The starting design is a 64-residue minibinder that lays its first and third helices against a mostly helical face of an SGNH/GDSL hydrolase family protein from Campylobacter.

Target sequence: MINKNIVLLGESHFAFKNGITQGILDTGCNCFNLSLGGTPSLQNLYELVRNKKLLKNADLIITGSNTHDIAQYNSLDLFPKSYQVINWLYKELYFLKKKIICFIAPTPQKWLNENCVKYINTLHKKLAARYGFNIIDMNEKHLKSLYKLIQRDEAHDFDFIYERAWKKYSKQY

Starting binder: MYLPGFDFWFIDVLNKYPDLTEEELDEKVEEFIKNSGIKVSPEEAEEILEMARELWRLWMERRR

A model of the two together, with the target as the first chain:
């Protein structure tokens, strides 16, 4: 994937200097990081709209917003609105006609309502499948090929990416 | 800038007012910011307004 333009449209997991950005750079690709940290799907949609020219020139778009969606849509009565917002983002991603990877970030159980975690993560994966996007779910075992795109050059820090890696990355950041 | 409940409120506005004008949108967003009880700088308010305008324009475009 050398000399490809990869755009990150996502939440705080994409904002780390050494995380997925460094992995992309190490593979000889260009990385354009549009992540602002702390952004649910509606704000990621805004970043899509205001950066449409860059996104239309991308070879690959990696998107993720599940953890902040879980925080935002934190009760069962909000789930219909969560579907409307998240589906709106996925429809606009589909209209770009680009290769899309949907990144499902680790969801530490202590911080998030478990029913909302299940619903929102499942919704993201179902919508990604509906629109024909690839899914990388970090709550499952790592895929070796993606490991280089996500891992910082510090291999021990990477083994915390699942549930507790966030705490270690934020201390180093 | 994050304001609690903005996503829910904004989607309700778009659904309830299919013929919303940009001026009416600006007024509703300014009222939402005021009613939030959170002190928002002029720069932060403009960021929220610009986000709302761009998303509203996209919403209206898709309905053509």
């Amino acid at each position: 994937m050398i000399n490809k333009n990869i755009v990150l449209l996502g939440e705080s997991h994409f904002a780390f200097k050494n995380g997925i950005t460094q992995g992309i750079l190490d593979t000889g690709c260009n990385c354009f990081n549009l992540s602002l940290g702390g952004t649910p799907s509606l704000q990621n949609l805004y970043e899509l709209v205001r950066n449409k020219k860059l996104l239309k020139n991308a070879d690959l778009i990696i998107t993720g917003s599940n953890t902040h969606d879980i925080a935002q849509y934190n009760s069962l009565d909000l789930f219909p609105k969560s579907y409307q917002v998240i589906n709106w983002l996925y429809k606009e991603l589909y209209f770009l006609k680009k290769k899309i990877i949907c990144f499902i970030a680790p969801t530490p159980q202590k911080w998030l309502n478990e029913n909302c975690v299940k619903y929102i993560n499942t919704l993201h994966k179902k919508l990604a499948a509906r629109y024909g996007f690839n899914i990388i779910d970090m709550n499952e075992k790592h895929l070796k090929s993606l490991y280089k795109l996500i891992q910082r050059d510090e291999a021990h820090d990477f083994d915390f990416i699942y549930e507790r890696a966030w705490k270690k990355y934020s201390k180093q950041y | 800038m994050y304001l609690p409940g903005f996503d829910f409120w904004f989607i309700d506005v778009l659904n309830k007012y299919p013929d919303l004008t940009e001026e009416e949108l600006d007024e509703k967003v300014e009222e939402f910011i005021k009613n939030s009880g959170i002190k928002v700088s002029p720069e932060e308010a403009e960021e929220i307004l610009e986000m709302a305008r761009e998303l509203w324009r996209l919403w209206m475009e898709r309905r053509r």

From the binder's first helix, Phe8 rests among the target's Gln72, Tyr73, Leu78 and Lys81, while Ile11 meets Gln84, Val85 and Trp88. From the third, Leu55 and Leu58 cover the target's Leu42, Leu45, Tyr46 and Val49. All structures and outcomes here come from computation, with no affinity measured. Each step is compared with the parent, the best design so far.

The first step, L58M, makes the modelled interaction much weaker. The binder's Met58 reaches the same target residues as the leucine did: Leu45, Val49, Trp88 and Glu92. The contacts do not explain the drop, though branched leucine may fit this hollow better than flexible methionine.

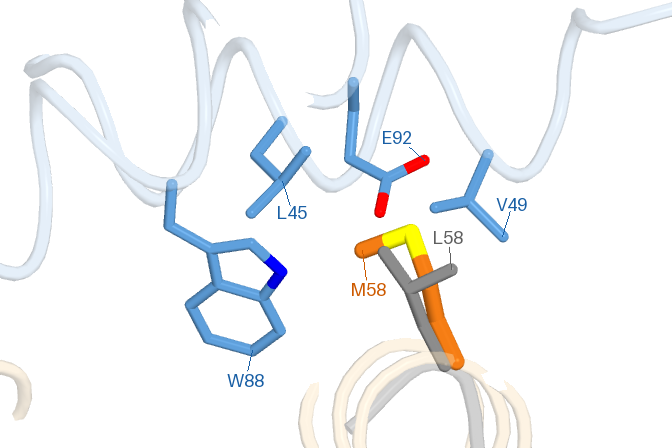
L58M beside the target's Leu45, Val49, Trp88 and Glu92, with the old side chain gray, the new one orange and target residues blue. Here and below, any dashes link polar atoms that lie close in one sampled model; some don't hold up in repeat predictions, and the text doesn't count them.

Together, D7V, M51Y and W59M rank far worse. Val7 touches the target's Leu42 and Tyr73 but lacks the aspartate's hydrogen bond to Gln72. Tyr51 adds hydrogen bonds to the target backbone at Leu42 and Gln43, and Met59 replaces a broad ring against Trp88. No swap can be blamed separately.

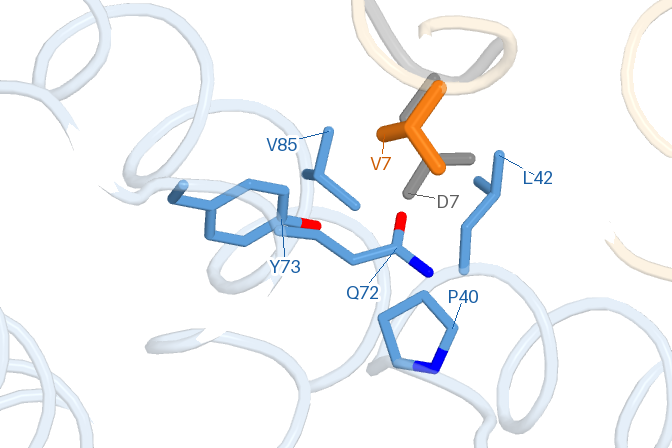
D7V with the target's Pro40, Leu42, Gln72, Tyr73 and Val85.

With D12L, the design is less likely to bind, by the model. The binder's Asp12 forms a salt bridge with the target's Lys81. Leucine still touches that lysine but cannot pair with its charge, which probably accounts for the loss.

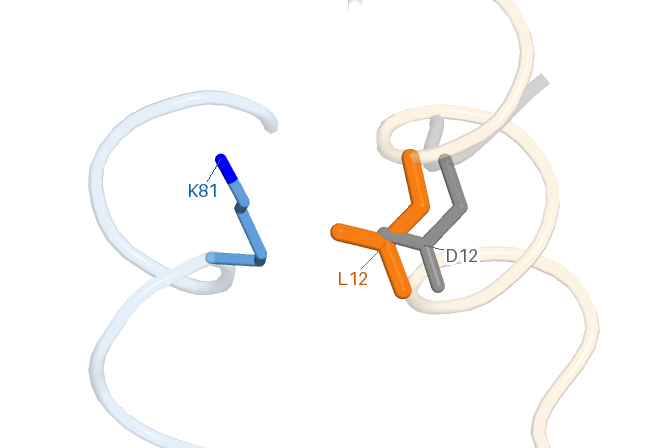
D12L next to the target's Lys81.

D7L ranks worse than the parent. Leucine keeps the contact with the target's Leu42 and lies against Gln72 without hydrogen bonding to it, while the binder's Tyr2 and Phe6 each lose a contact. Position 7 appears to need polarity despite its greasy neighbour.

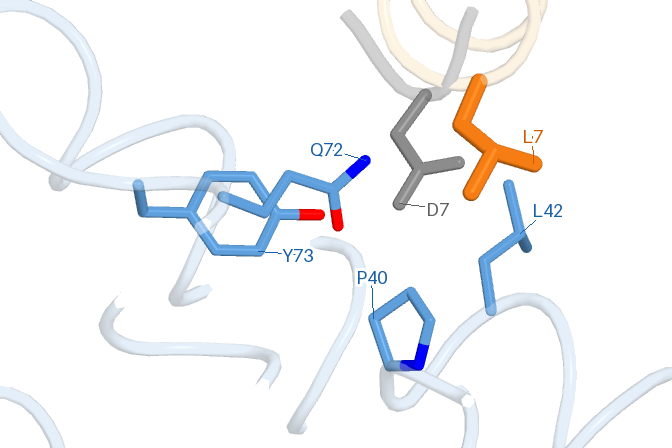
D7L among the target's Pro40, Leu42, Gln72 and Tyr73.

The next step combines D12L, E54A and L55H, and the modelled interaction gets far weaker. No reliable placement emerges, so the new contacts are unknown. Besides removing the salt bridge, the swaps shorten a side chain lying on the target's Tyr46 and put polar histidine where leucine covers Leu42, Leu45 and Tyr46.

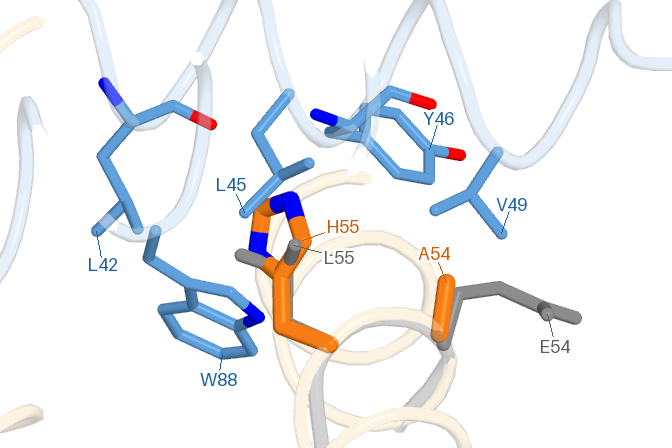
L55H and E54A laid onto the parent's pose, near the target's Leu42, Leu45, Tyr46, Val49 and Trp88.

L55Q, L58K and W59Y leave the design much less likely to bind, by the model, which cannot settle on a position for it. In the parent, these residues cover the target's hydrophobic patch from Leu42 to Trp88. Burying an amide and a charge there would plausibly be costly, although the swaps are not separated.

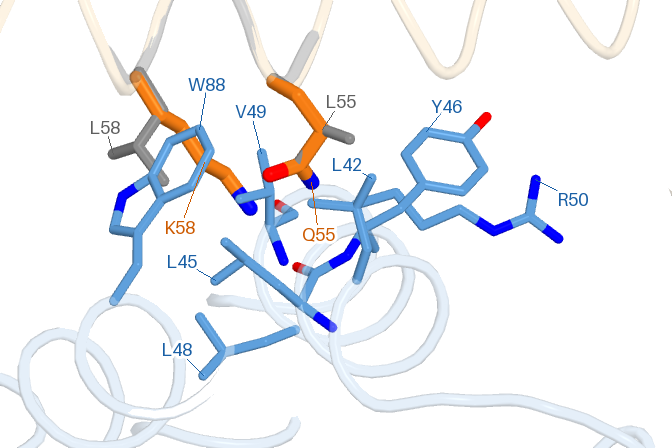
L55Q and L58K laid onto the parent's pose, with target residues including Leu42, Leu45, Tyr46, Val49 and Trp88.

R62A weakens the modelled interaction. The binder's Arg62 pairs with the target's Glu92 and leans against Phe95, whereas alanine makes no lasting contact. Those interactions seem to outweigh any repulsion between the arginine and the target's nearby Lys52.

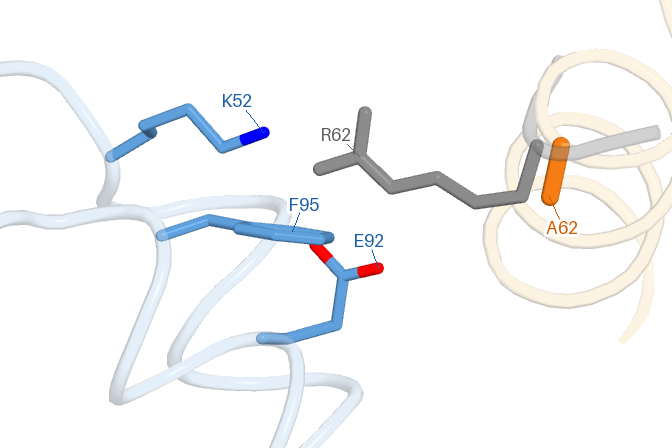
R62A with the target's Lys52, Glu92 and Phe95.

A variant carrying F6L, F8N and L55F ranks far worse. Leu6 lets go of the target's Leu42, and Asn8 keeps only Lys81 of the phenylalanine's partners, adding a backbone hydrogen bond to it. Phe55 retains the leucine's contacts and also reaches Trp88. Lost cover from the first helix or crowding at position 55 could be responsible.

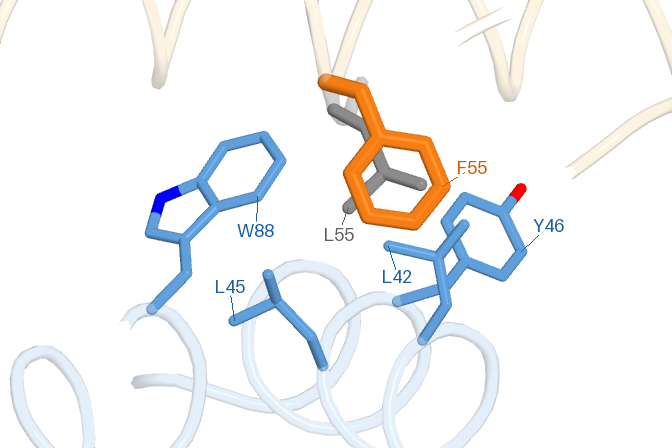
L55F against the target's Leu42, Leu45, Tyr46 and Trp88.

Y2A leaves the ranking essentially unchanged, and the parent is kept. The binder's Tyr2, in a loop, touches and hydrogen bonds to the target's Gln72, while alanine has no stable partner. In this pose the tyrosine evidently contributes little.

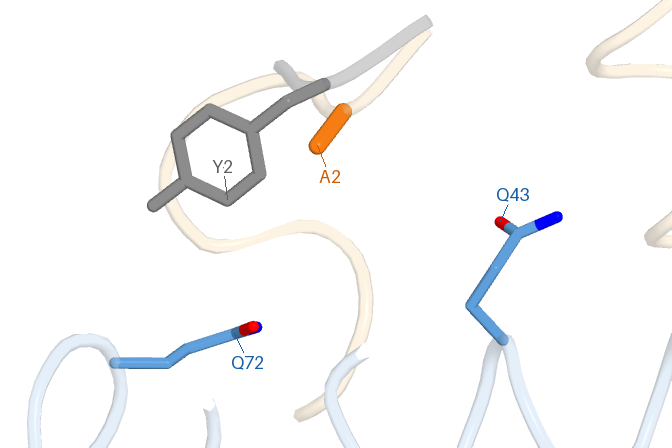
Y2A near the target's Gln43 and Gln72.

After M51L, the design is less likely to bind, by the model. Both side chains lie against the target's Tyr46, so the contacts offer no clear cause. Leucine's shorter reach may matter.

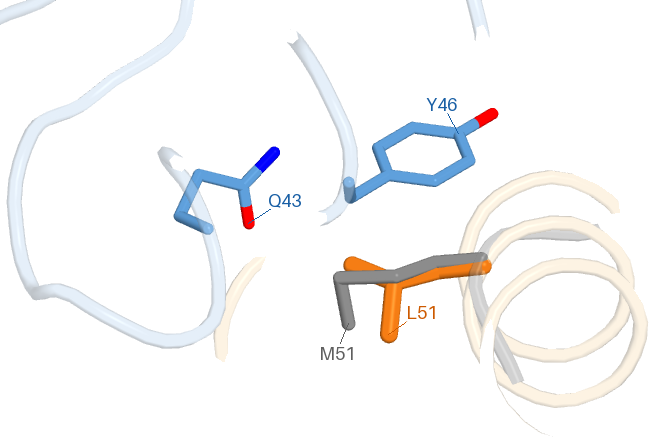
M51L beside the target's Gln43 and Tyr46.

With F10L, D12E and L14P, the modelled interaction becomes much weaker. Position 10 only grazes the target's Leu42 either way, and Glu12 preserves the salt bridge to Lys81. Pro14, however, gives up the leucine's contact with Trp88, and the binder's Asn15 loses its hydrogen bond to Gln84. Proline disrupts helices, making it the likeliest cause, though it is not tested alone.

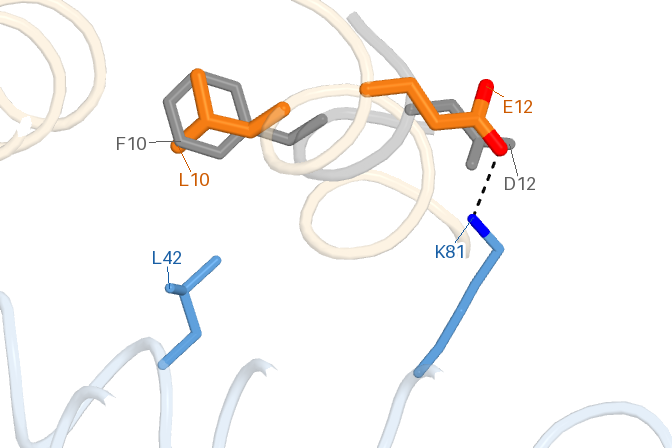
D12E and F10L with the target's Lys81 and Leu42.

F8I ranks better and becomes the parent. Isoleucine keeps the target's Tyr73, Leu78 and Lys81 as partners but leaves Gln72. Nearby, the binder's Phe10 now rests on Leu42 and its Ile11 reaches Lys81. A compact hydrophobic side chain may let the first helix sit more snugly.

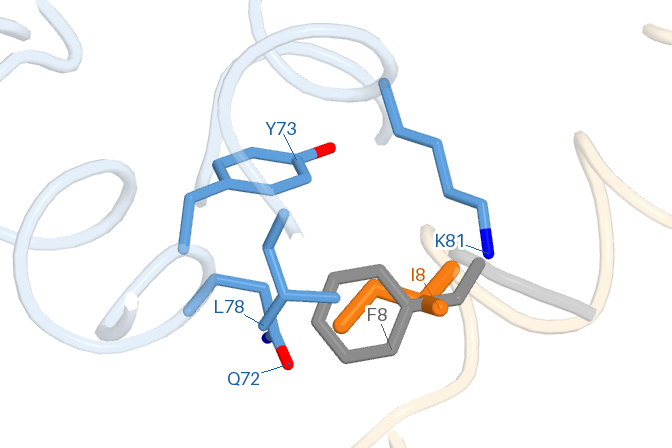
F8I among the target's Gln72, Tyr73, Leu78 and Lys81.

E50D makes no appreciable difference to the modelled interaction and is not carried forward. Either acid merely brushes the target's Tyr46, so shortening the side chain has little to disturb.

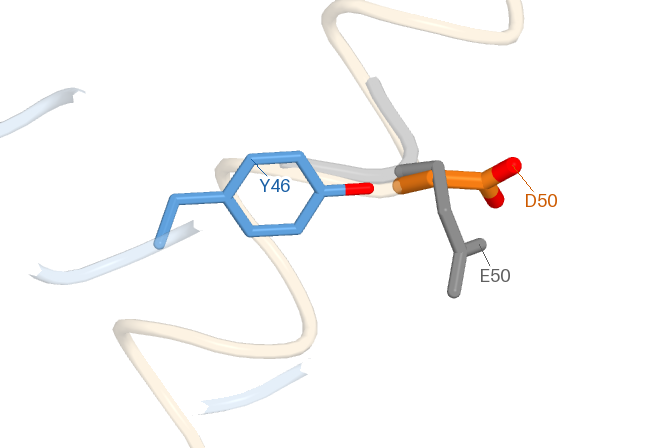
E50D near the target's Tyr46.

F10L, M51R and E54T together make the design more likely to bind, by the model, and all three pass into the new parent. Leu10 holds the contact with the target's Leu42. Arg51 stays on Tyr46 and adds a hydrogen bond to Gln43, while Thr54 touches Val49 as well as Tyr46. Elsewhere, the binder's Tyr2 now meets Thr39 and the backbone of Gln43, its Asp7 gains Pro40, and its Phe6 and Ile8 leave Leu42 and Lys81 respectively. The credit belongs to the combination.

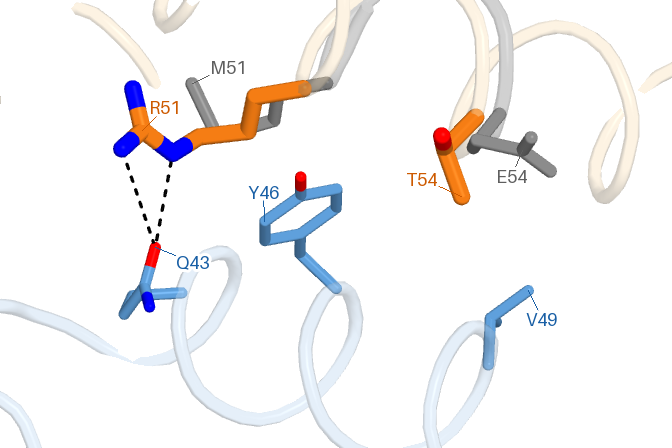
M51R and E54T with the target's Gln43, Tyr46 and Val49.

The set Y2A, I8F and L58W ranks far worse than this parent. Ala2 abandons the target's Thr39, Pro40 and Gln43, and Phe8 reverses an earlier gain despite touching Lys81. Trp58 keeps the leucine's partners and hydrogen bonds to Glu92, but the binder's Asp7 loses its hydrogen bonds to the backbone of Ser41 and Leu42. The larger rings may shift the binder, though their effects cannot be told apart.

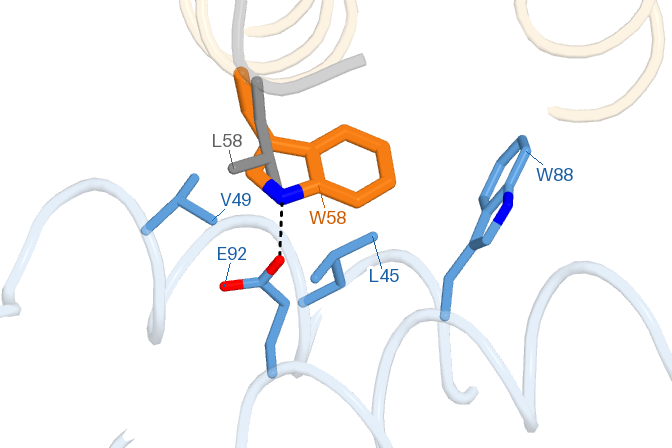
L58W against the target's Leu45, Val49, Trp88 and Glu92.

Under Y2D, D12Y and L55R, the modelled interaction gets far weaker, and no dependable arrangement of the complex is found. The swaps remove the ring beside the target's Thr39 and Pro40, take away the acid paired with Lys81, and bring a charge to the patch around Leu42 and Leu45. Any of these could contribute.

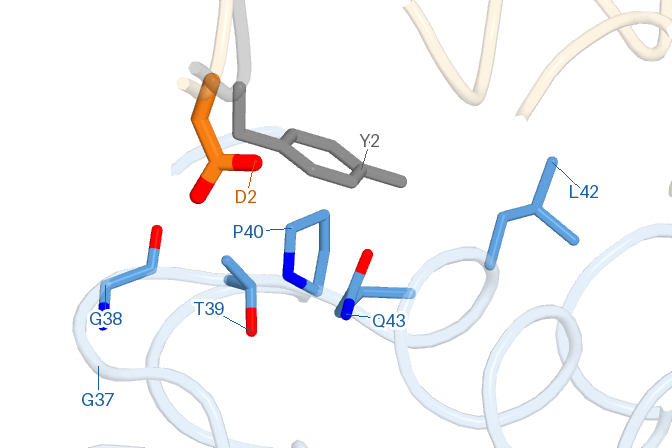
Y2D laid onto the parent's pose, near target residues including Thr39, Pro40, Leu42 and Gln43.

The best design overall carries F8I, F10L, M51R and E54T. It ranks far better than the start, and its interface is predicted with confidence.

Final binder: MYLPGFDIWLIDVLNKYPDLTEEELDEKVEEFIKNSGIKVSPEEAEEILERARTLWRLWMERRR

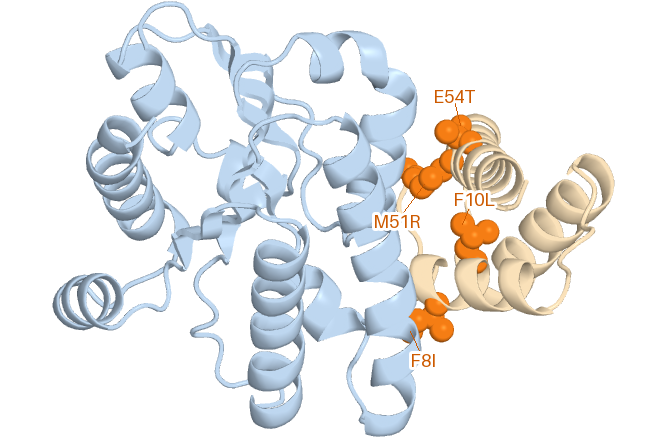
The whole final complex, with the target pale blue, the binder pale orange and side chains that differ from the start as orange spheres.

For this target, the predictions favor a hydrophobic centre with well-fitted side chains. The binder's Leu55 and Leu58 cover the target's Leu42, Leu45, Tyr46 and Val49, while its Ile11, Leu14 and Trp59 gather around Trp88. Isoleucine is preferred to phenylalanine at binder position 8, facing Tyr73 and Leu78.

Around that centre, the predictions favor matched polar partners: the binder's Asp7 by the target's Gln72 and the backbone of Ser41 and Leu42, an acid at position 12 for Lys81, and Arg62 for Glu92. The binder's Arg51 and Thr54, along Tyr46, are supported only as a set with Leu10. Position 50 tolerates either acid, and Tyr2 appears dispensable in the starting pose but is not tested alone in the final one.

The changes to avoid are leucine at binder positions 7, 12 or 51, alanine at 62, and even the mild exchange to methionine at 58. Polar, charged or aromatic replacements at 55 and 58 and proline in the first helix also look unfavorable, although that evidence comes only from combined swaps.